# A helical minibinder on a bacterial DUF1415 protein

The starting design, a 94-residue minibinder, met a bacterial DUF1415 domain-containing protein mainly through its second, third and fourth helices. All structures and changes in binding described here came from computation, and none was checked by measurement.

Target: MDEQIISDVEQWLDEVVIGLELCPFAAKPRREGRVRIAVSHARDEEALLNDLQAELERLSDTPAEQLETTLLAIPDMLEDFADYNDFLDAVDLWVEHFGWEGELQVASFHPQYQFADTDSDDPGNLTNRSPWPLLHIIREESLEKIIAHYPDVDAIPERNVKRMKALSAEERNRLFPYLFG

Starting design: MRRMSLAEFRAELERIASEIKARSSGSEPSLFLETHRPVLSALKEQVGDEALFVRLQQERRRARRRGAGSEEGREYDAYYDEIRDALREALESQ

Folding the sequences together gives this model.
């Protein structure tokens, strides 16, 4: 069960995130084995926050040379995007309260992700549509380095949306089989 | 946010926080969930349109993460933070 969930996330990471260059800094950590994919079997929000805290601590306690970033997959709850989105507010409060602000942040991916001011079928939403609900724990220092060395960081979201809109229906079916099956 | 004044909303949140404080003995995750749910529910009720609420939440996060976002999203963020902080402070002060 966990092996299939991890394999799904790895395939998405390799073929979508890296393969379509949605995140320009993901390839190196992935090649070097510094991306952790963890699975939370939590079935309620309290258990999920405990699992999230353990992963925040693991990343904080491990040098970036060994572990750059963590993707926490959530197969057993938050399948509804509205519920997932509401939970992200609890995540933000948690990160603030336990002093992770400035060190770690959490980014979002969900199978039904929907950006503000879009219809649910807007191809731009695909930039954040993962095979499972994910909490992506990112080192702030890593983001600072990317921003300092990547001259057009602010253009990445728009460029990624353009890439999603340019995909043919056949390409979307191949890259997102969990959505277009 | 058109259904009640901020002052009325604060008063209601303080009342809820007092009830939670009187009953709380749980773990830190339980306390955060008890703080978060009343705020989120009250904000959903105040907005009155779930699709719009989702959009404002996303703009709030964008504004916090990169300092970018709509002016409406930043105003929503400031309102959310004020209410959340008042509720959390009431719970922690005992």
């Amino acid at each position: 069960m966990d092996e299939q969930i991890i394999s799904d996330v790895e395939q998405w990471l390799d073929e979508v995130v890296i393969g379509l260059e949605l995140c320009p800094f993901a390839a190196k950590p992935r090649r070097e084995g510094r991306v952790r994919i963890a699975v939370s079997h939590a079935r309620d929000e309290e258990a999920l926050l405990n699992d999230l805290q353990a992963e925040l601590e693991r990343l904080s306690d491990t040098p970036a040379e060994q572990l750059e970033t963590t993707l926490l997959a959530i197969p057993d709850m938050l399948e509804d995007f509205a519920d997932y989105n509401d939970f992200l507010d609890a995540v933000d409060l948690w990160v603030e309260h336990f002093g992770w602000e400035g060190e770690l942040q959490v980014a979002s991916f969900h199978p039904q992700y929907q950006f503000a001011d879009t219809d649910s079928d807007d191809p731009g939403n695909l930039t954040n549509r993962s095979p499972w609900p994910l909490l992506h724990i990112i080192r702030e220092e890593s983001l600072e380095k990317i921003i300092a060395h990547y001259p057009d960081v602010d253009a990445i979201p728009e460029r990624n949306v353009k890439r999603m809109k340019a995909l043919s229906a056949e390409e979307r079916n191949r890259l997102f089989p969990y959505l277009f099956g | 946010m058109r259904r009640m004044s901020l002052a009325e909303f604060r008063a209601e949140l303080e009342r809820i926080a007092s009830e939670i404080k009187a009953r709380s003995s749980g773990s830190e995750p339980s306390l955060f969930l008890e703080t978060h749910r009343p705020v989120l529910s009250a904000l959903k009720e105040q907005v009155g349109d779930e699709a719009l609420f989702v959009r404002l939440q996303q703009e709030r996060r964008r504004a916090r993460r990169r300092g970018a976002g709509s002016e409406e999203g930043r105003e929503y963020d400031a309102y959310y933070d004020e209410i959340r902080d008042a509720l959390r402070e009431a719970l922690e002060s005992q």

Binder helix 2 lay across the target's E45, E46 and L49 and the helix running through D86, D89, A90, L93 and W94. Helix 3 offered glutamines and arginines to that same target helix and to the Q114–D117 loop, while helix 4 reached target L93 and E96. Each mutant was compared with the parent sequence, the best design up to that point.

## The polar contacts

The first mutant combined R37→H and Q58→V. R37 had formed a salt bridge with target E45, and Q58 had hydrogen-bonded to the target backbone at Q114 and A116. The mutant was predicted to be the weaker binder, and the starting design remained the parent. No reliable pose emerged, so any explanation is inference: histidine is short and mostly neutral, and valine has no side-chain hydrogen bonds to offer.

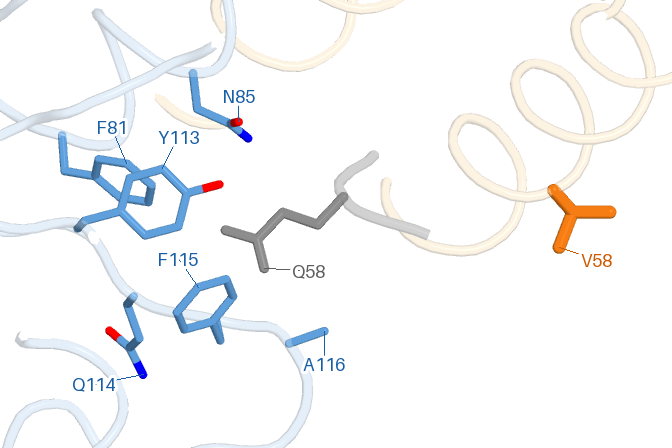
Q58→V overlaid on the parent pose near target Q114, F115 and A116, with the old side chain gray, the new one orange and target residues blue. Only one of the repeated predictions is pictured each time, with dashes for its possible hydrogen bonds; the text goes by what most predictions agree on, which may be fewer bonds.

Next came Q57→I and E59→D. Q57 had hydrogen-bonded to target N85 and D89, whereas E59 had no regular partner. The model indicated a weaker interface, and the pair was dropped. The complex could not be placed with confidence, but isolating those polar target groups behind an isoleucine was a plausible cost.

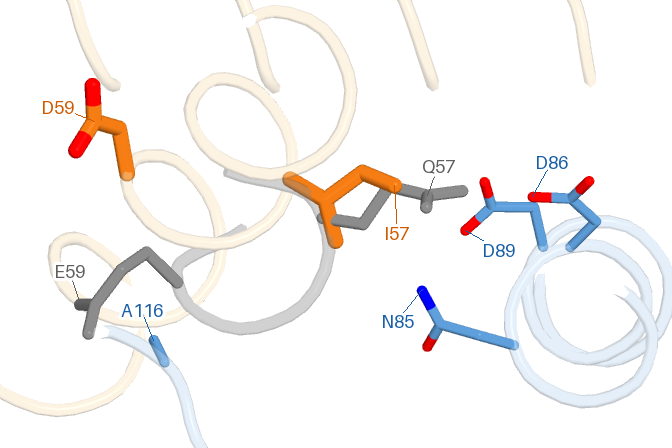
Q57→I and E59→D overlaid on the parent pose beside target N85, D86 and D89.

H36→D and R88→P replaced a histidine resting on target D89 and A90 and an arginine paired with target E96. With both adopted, predicted binding was looser, so neither was kept. The pose was uncertain. Aspartate would face an already acidic surface, and proline could disrupt helix 4.

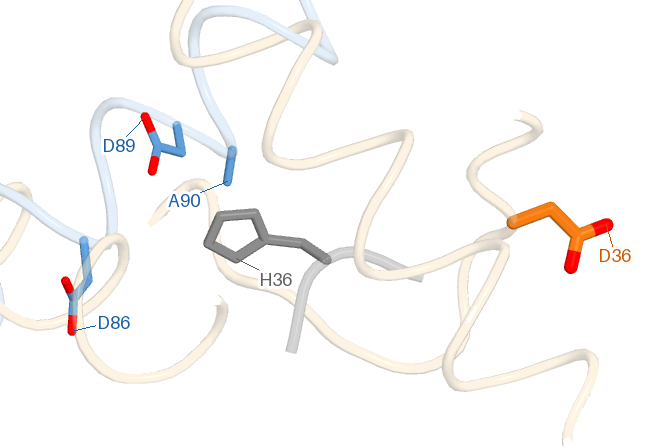
H36→D overlaid on the parent pose near target D86, D89 and A90.

## The W94 patch and the Q114–A116 loop

F32→V was paired with Q58→M. F32 had lain against target L93, W94 and H97, and Q58 had held the loop backbone. Computed engagement fell, and the parent stood. Without a dependable pose, I could only suspect that valine underfilled the patch or that methionine missed the hydrogen bonds.

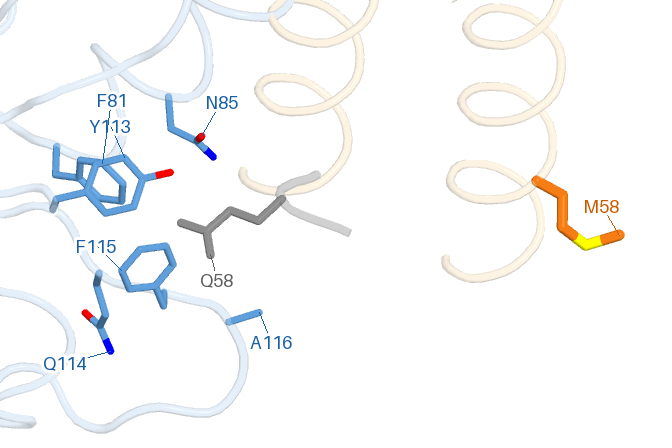
Q58→M overlaid on the parent pose near target F81 and Q114–A116.

Q58→I and R88→M altered the same loop contact and the salt bridge to target E96. Given these, the binder was predicted to bind worse, and they were discarded. No clear binding mode resulted, though both mutations put a nonpolar side chain where a polar one had found a partner.

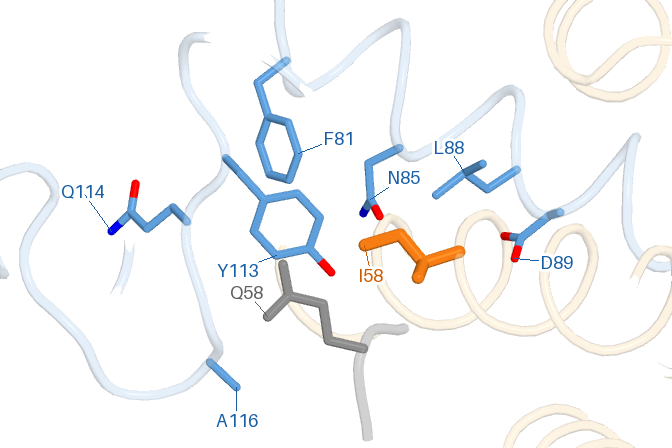
Q58→I overlaid on the parent pose near target N85, Q114 and A116.

## The flanks of the site

F53→Y changed a residue that only grazed target D86, and Q57→E changed the partner of target N85 and D89. Together they were expected to lower affinity and were set aside. The pose was unresolved, but a carboxylate beside target D86 and D89 would probably be repelled.

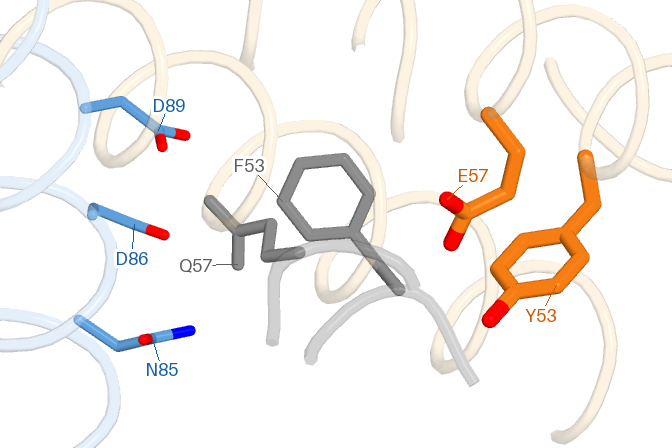
Q57→E and F53→Y overlaid on the parent pose beside target N85, D86 and D89.

S30→H and E59→W enlarged two peripheral residues: S30 had brushed target E46, and E59 had made no lasting contact. This mutant was computed to be weaker than the parent, which stayed. It had no trustworthy pose, and the sparse original contacts did not explain the loss.

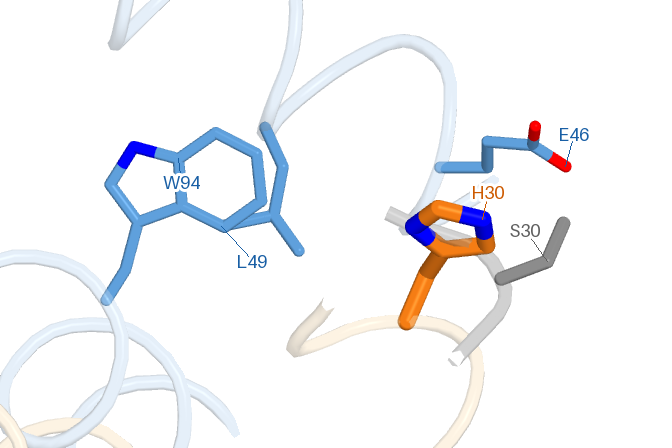
S30→H overlaid on the parent pose near target E46, L49 and W94.

E59→M came with R65→L. E59 had no steady partner, while loop residue R65 had leaned on target Q105 and hydrogen-bonded to the V106 backbone. The modelled interface weakened, and both were dropped. Placement was again uncertain, though leucine could not have supplied arginine's side-chain hydrogen bond.

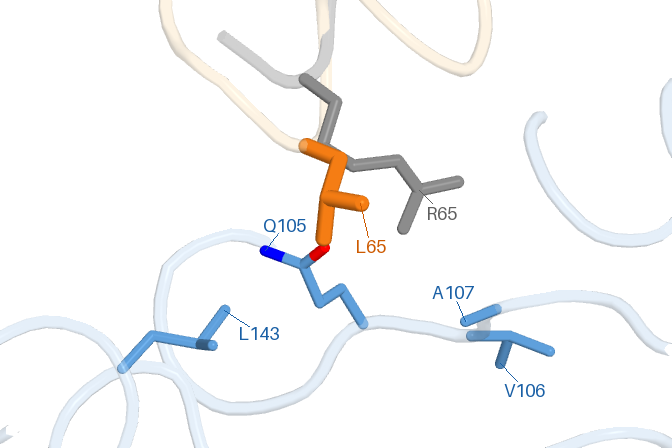
R65→L near target Q105, V106 and A107.

L33→I and R55→Y touched separate ends of the site. L33 had nestled against target E45, E46 and L49, and R55 had contacted target A116 and paired with D117. Predicted binding loosened, leaving the parent unchanged. No firm pose was found; the lost charge or isoleucine's different branching could have been responsible.

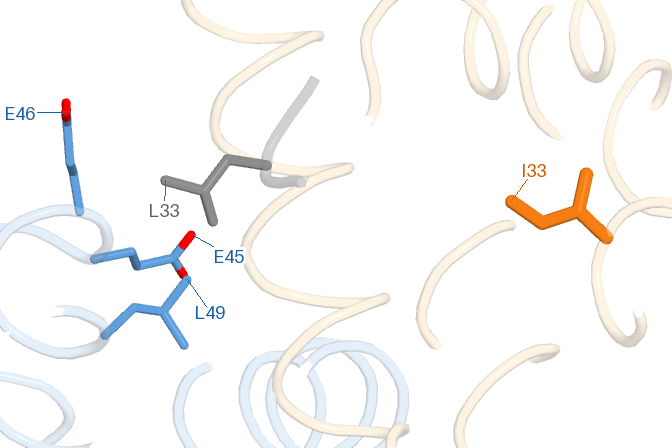
L33→I overlaid on the parent pose near target E45, E46 and L49.

## Around target D89

R61→F was combined with Y80→F. R61 had hydrogen-bonded to target N85, touched L88 and formed salt bridges with D89 and D92, while Y80 had just reached D89. The computed effect was reduced engagement, and the mutant was rejected. Its pose was unreliable, but phenylalanine could replace none of the arginine's polar interactions.

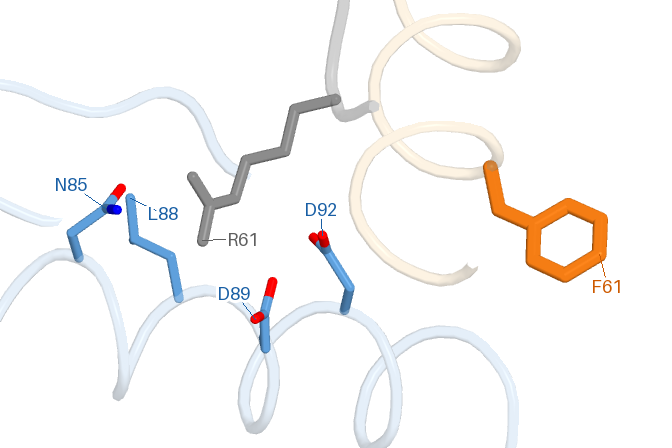
R61→F overlaid on the parent pose among target N85, L88, D89 and D92.

R61→W changed that arginine again, alongside E92→F at a binder position with no steady target contact. This pair would likely bind worse, by the model, and was not kept. It too lacked a convincing pose. Both results suggested that this acidic spot favored a positive charge over a ring, though neither isolated position 61.

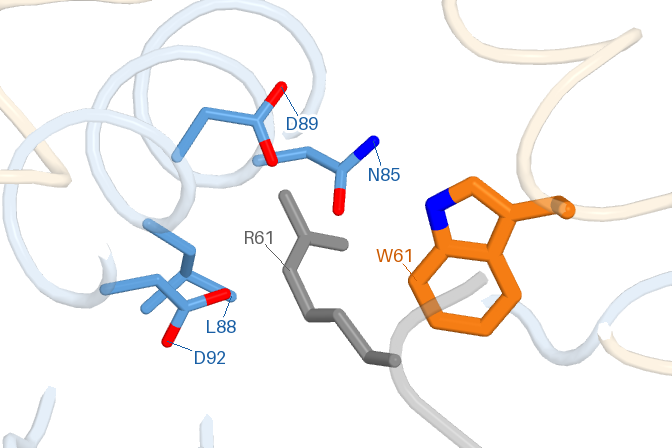
R61→W overlaid on the parent pose among target N85, L88, D89 and D92.

H36→F and Y80→F replaced the histidine on target D89 and A90 and the tyrosine skimming D89. They were expected to raise affinity greatly, and this mutant became the parent sequence. F36 kept the histidine's contacts and added target L93, while F80 settled against D89 and L93. Binder F32 gained target L49, V54 gained A116 and Q57 hydrogen-bonded to D86, although R64 lost its salt bridge to E101. The rings probably completed a hydrophobic cluster around L93, but their separate contributions were unknown.

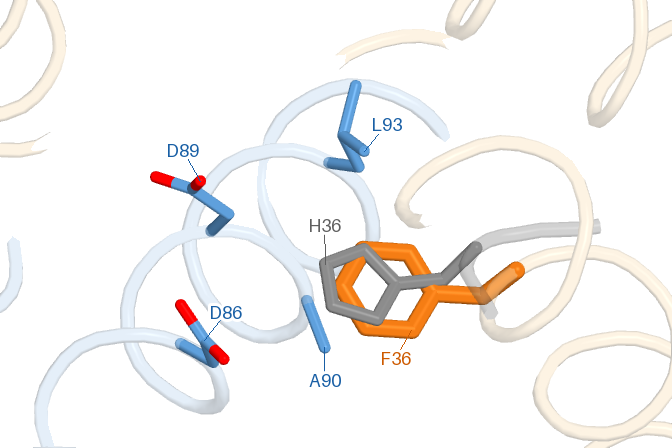
H36→F beside target D86, D89, A90 and L93.

F36→R and R88→Q were built on this new parent, where F36 covered target D89, A90 and L93 and R88 only skirted E96 and H97. The mutant was predicted to be a much weaker binder and was discarded. No credible pose remained. Despite the nearby acids, position 36 appeared to suit a nonpolar ring better than either charge.

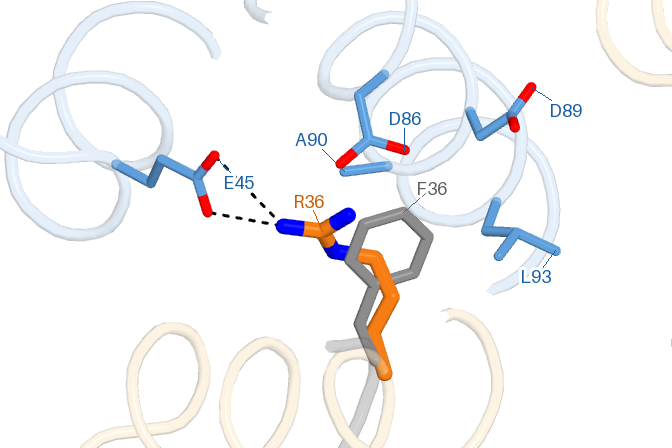
F36→R near target D86, D89, A90 and L93.

## The rim of the interface

A42→L changed a residue with no regular target contact, and K44→R changed the salt-bridge partner of target D86. The model indicated a stronger interface, and both mutations entered the parent sequence. R44 retained the bridge, L42 still had no steady partner, and binder V54 lost target A116. These contacts did not explain the gain; arginine's broader charged group or leucine's effect on the helix might have contributed.

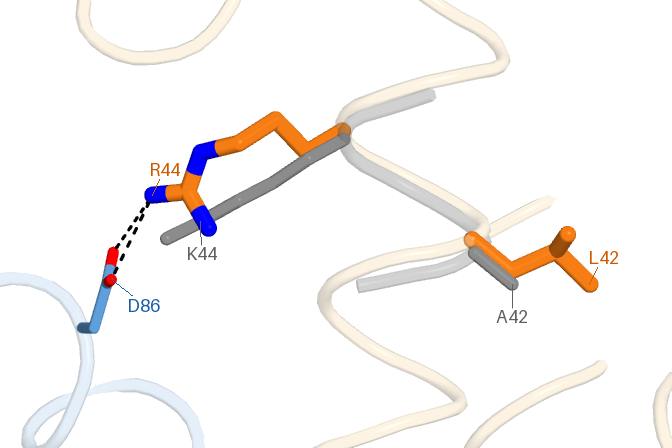
K44→R and A42→L, with target D86.

E28→W and Q57→N followed. E28 had rested on target F98, and Q57 had hydrogen-bonded to target N85, D86 and D89. Predicted binding became far looser, and the parent was retained. W28 spread across target W94, H97 and F98, and binder P29 picked up E46, but N57 reached only D89. Binder L87 and L91 also lost target L93 and H97. Asparagine may have been too short, or tryptophan may have displaced helix 4.

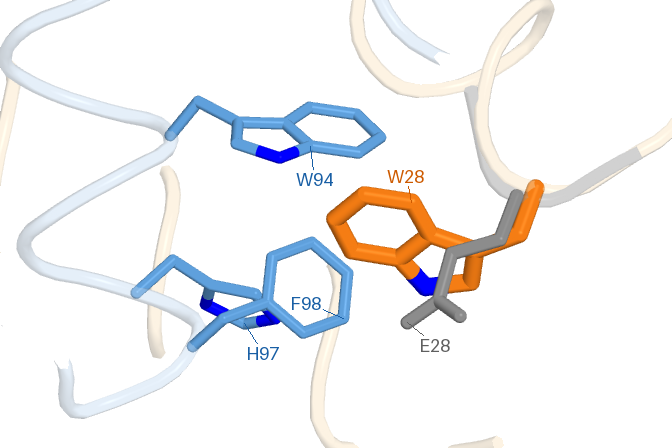
E28→W beside target W94, H97 and F98.

R55→E and L91→R replaced the arginine on target A116 and D117 and a leucine lying against target H97. Computed engagement dropped sharply, and neither was carried forward. R91 contacted H97 and F98 and hydrogen-bonded to the H97 backbone. E55 still touched A116 but put a negative charge beside D117, and turning that attraction into repulsion seemed the likelier cause.

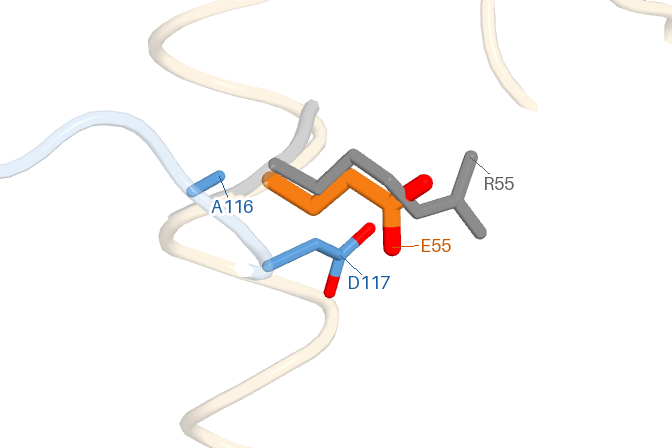
R55→E beside target A116 and D117.

## The aromatic face of helix 2

F32→D was joined by L91→F. F32 had sat among target L49, A90, L93 and W94, and L91 against H97. With these the binder was predicted to bind worse, so the parent stayed. D32 lost that packing and lay near target E46, while F91 found no steady contact. Binder L31, F36 and L40 gained contacts, but S27, E28 and P29 lost theirs to target E46, F98 and W94. Removing the ring probably unseated the start of helix 2.

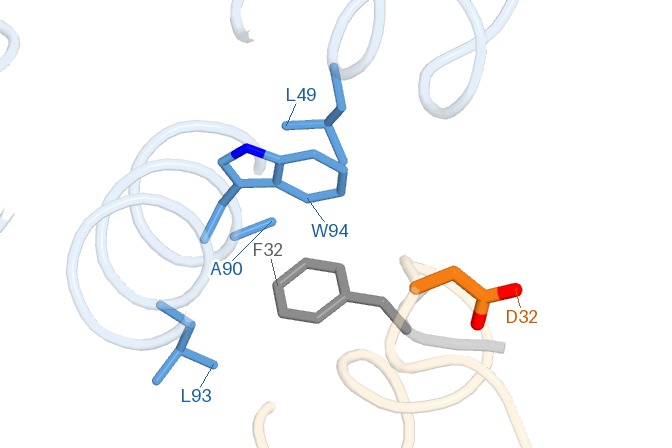
F32→D near target L49, A90, L93 and W94.

F36→Y and Q58→M altered the ring on target D89, A90 and L93 and the glutamine bonded to the Q114 and A116 backbone. They were expected to lower affinity and were not adopted. Y36 kept its packing and hydrogen-bonded to the target backbone at D86 and A90, and binder P29 gained E46. M58 lay against target F81, F115 and A116 but lost its hydrogen bonds. That loss fitted the other Q58 mutants, although burying tyrosine's hydroxyl could also have been costly.

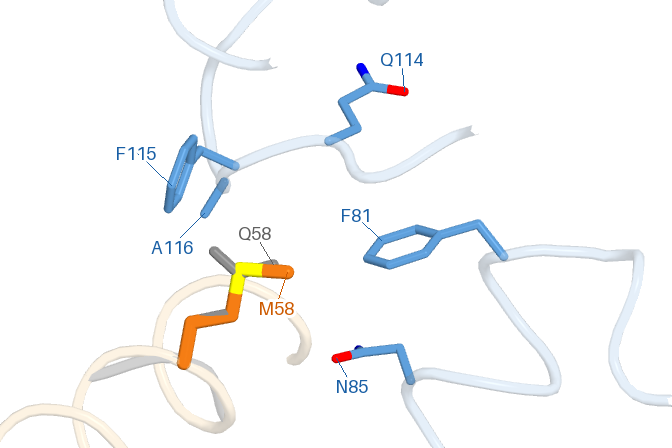
Q58→M beside target F81, Q114, F115 and A116.

## What the target favors

The best design carried H36→F, A42→L, K44→R and Y80→F. It was predicted to bind far better than the starting design, with a confidently modelled interface.

Final design: MRRMSLAEFRAELERIASEIKARSSGSEPSLFLETFRPVLSLLREQVGDEALFVRLQQERRRARRRGAGSEEGREYDAYFDEIRDALREALESQ

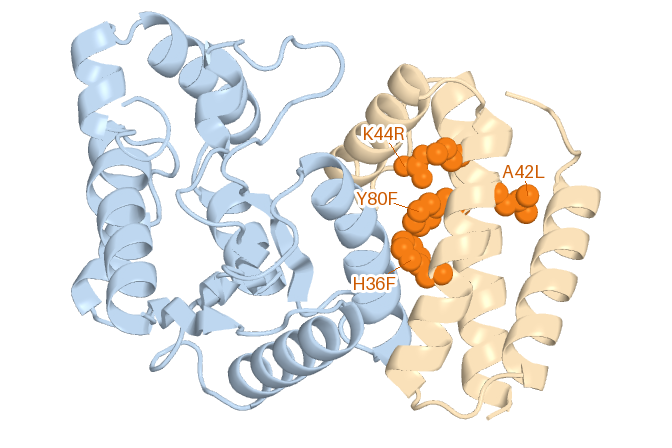
The final complex, with the target pale blue, the binder pale orange and side chains that differ from the start as orange spheres.

The predictions favored a hydrophobic center, with binder F32, F36 and F80 gathered around target L93, and P29, L33, L87 and L91 extending the packing toward L49, W94 and H97. Around it, they favored arginines at binder positions 37, 44, 55 and 61, facing target E45, D86, D117 and D89 respectively. Glutamine suited positions 57 and 58, the first reaching target N85, D86 and D89, the second the loop backbone.

They disfavored acidic side chains at 32, 36, 55 and 57, arginine at 36, a smaller residue at 32 or 57, and nonpolar replacements at 57, 58 and 61. New contacts often accompanied weaker predicted binding when established ones were lost. Because every mutant carried two mutations, these preferences for individual positions remain inferences.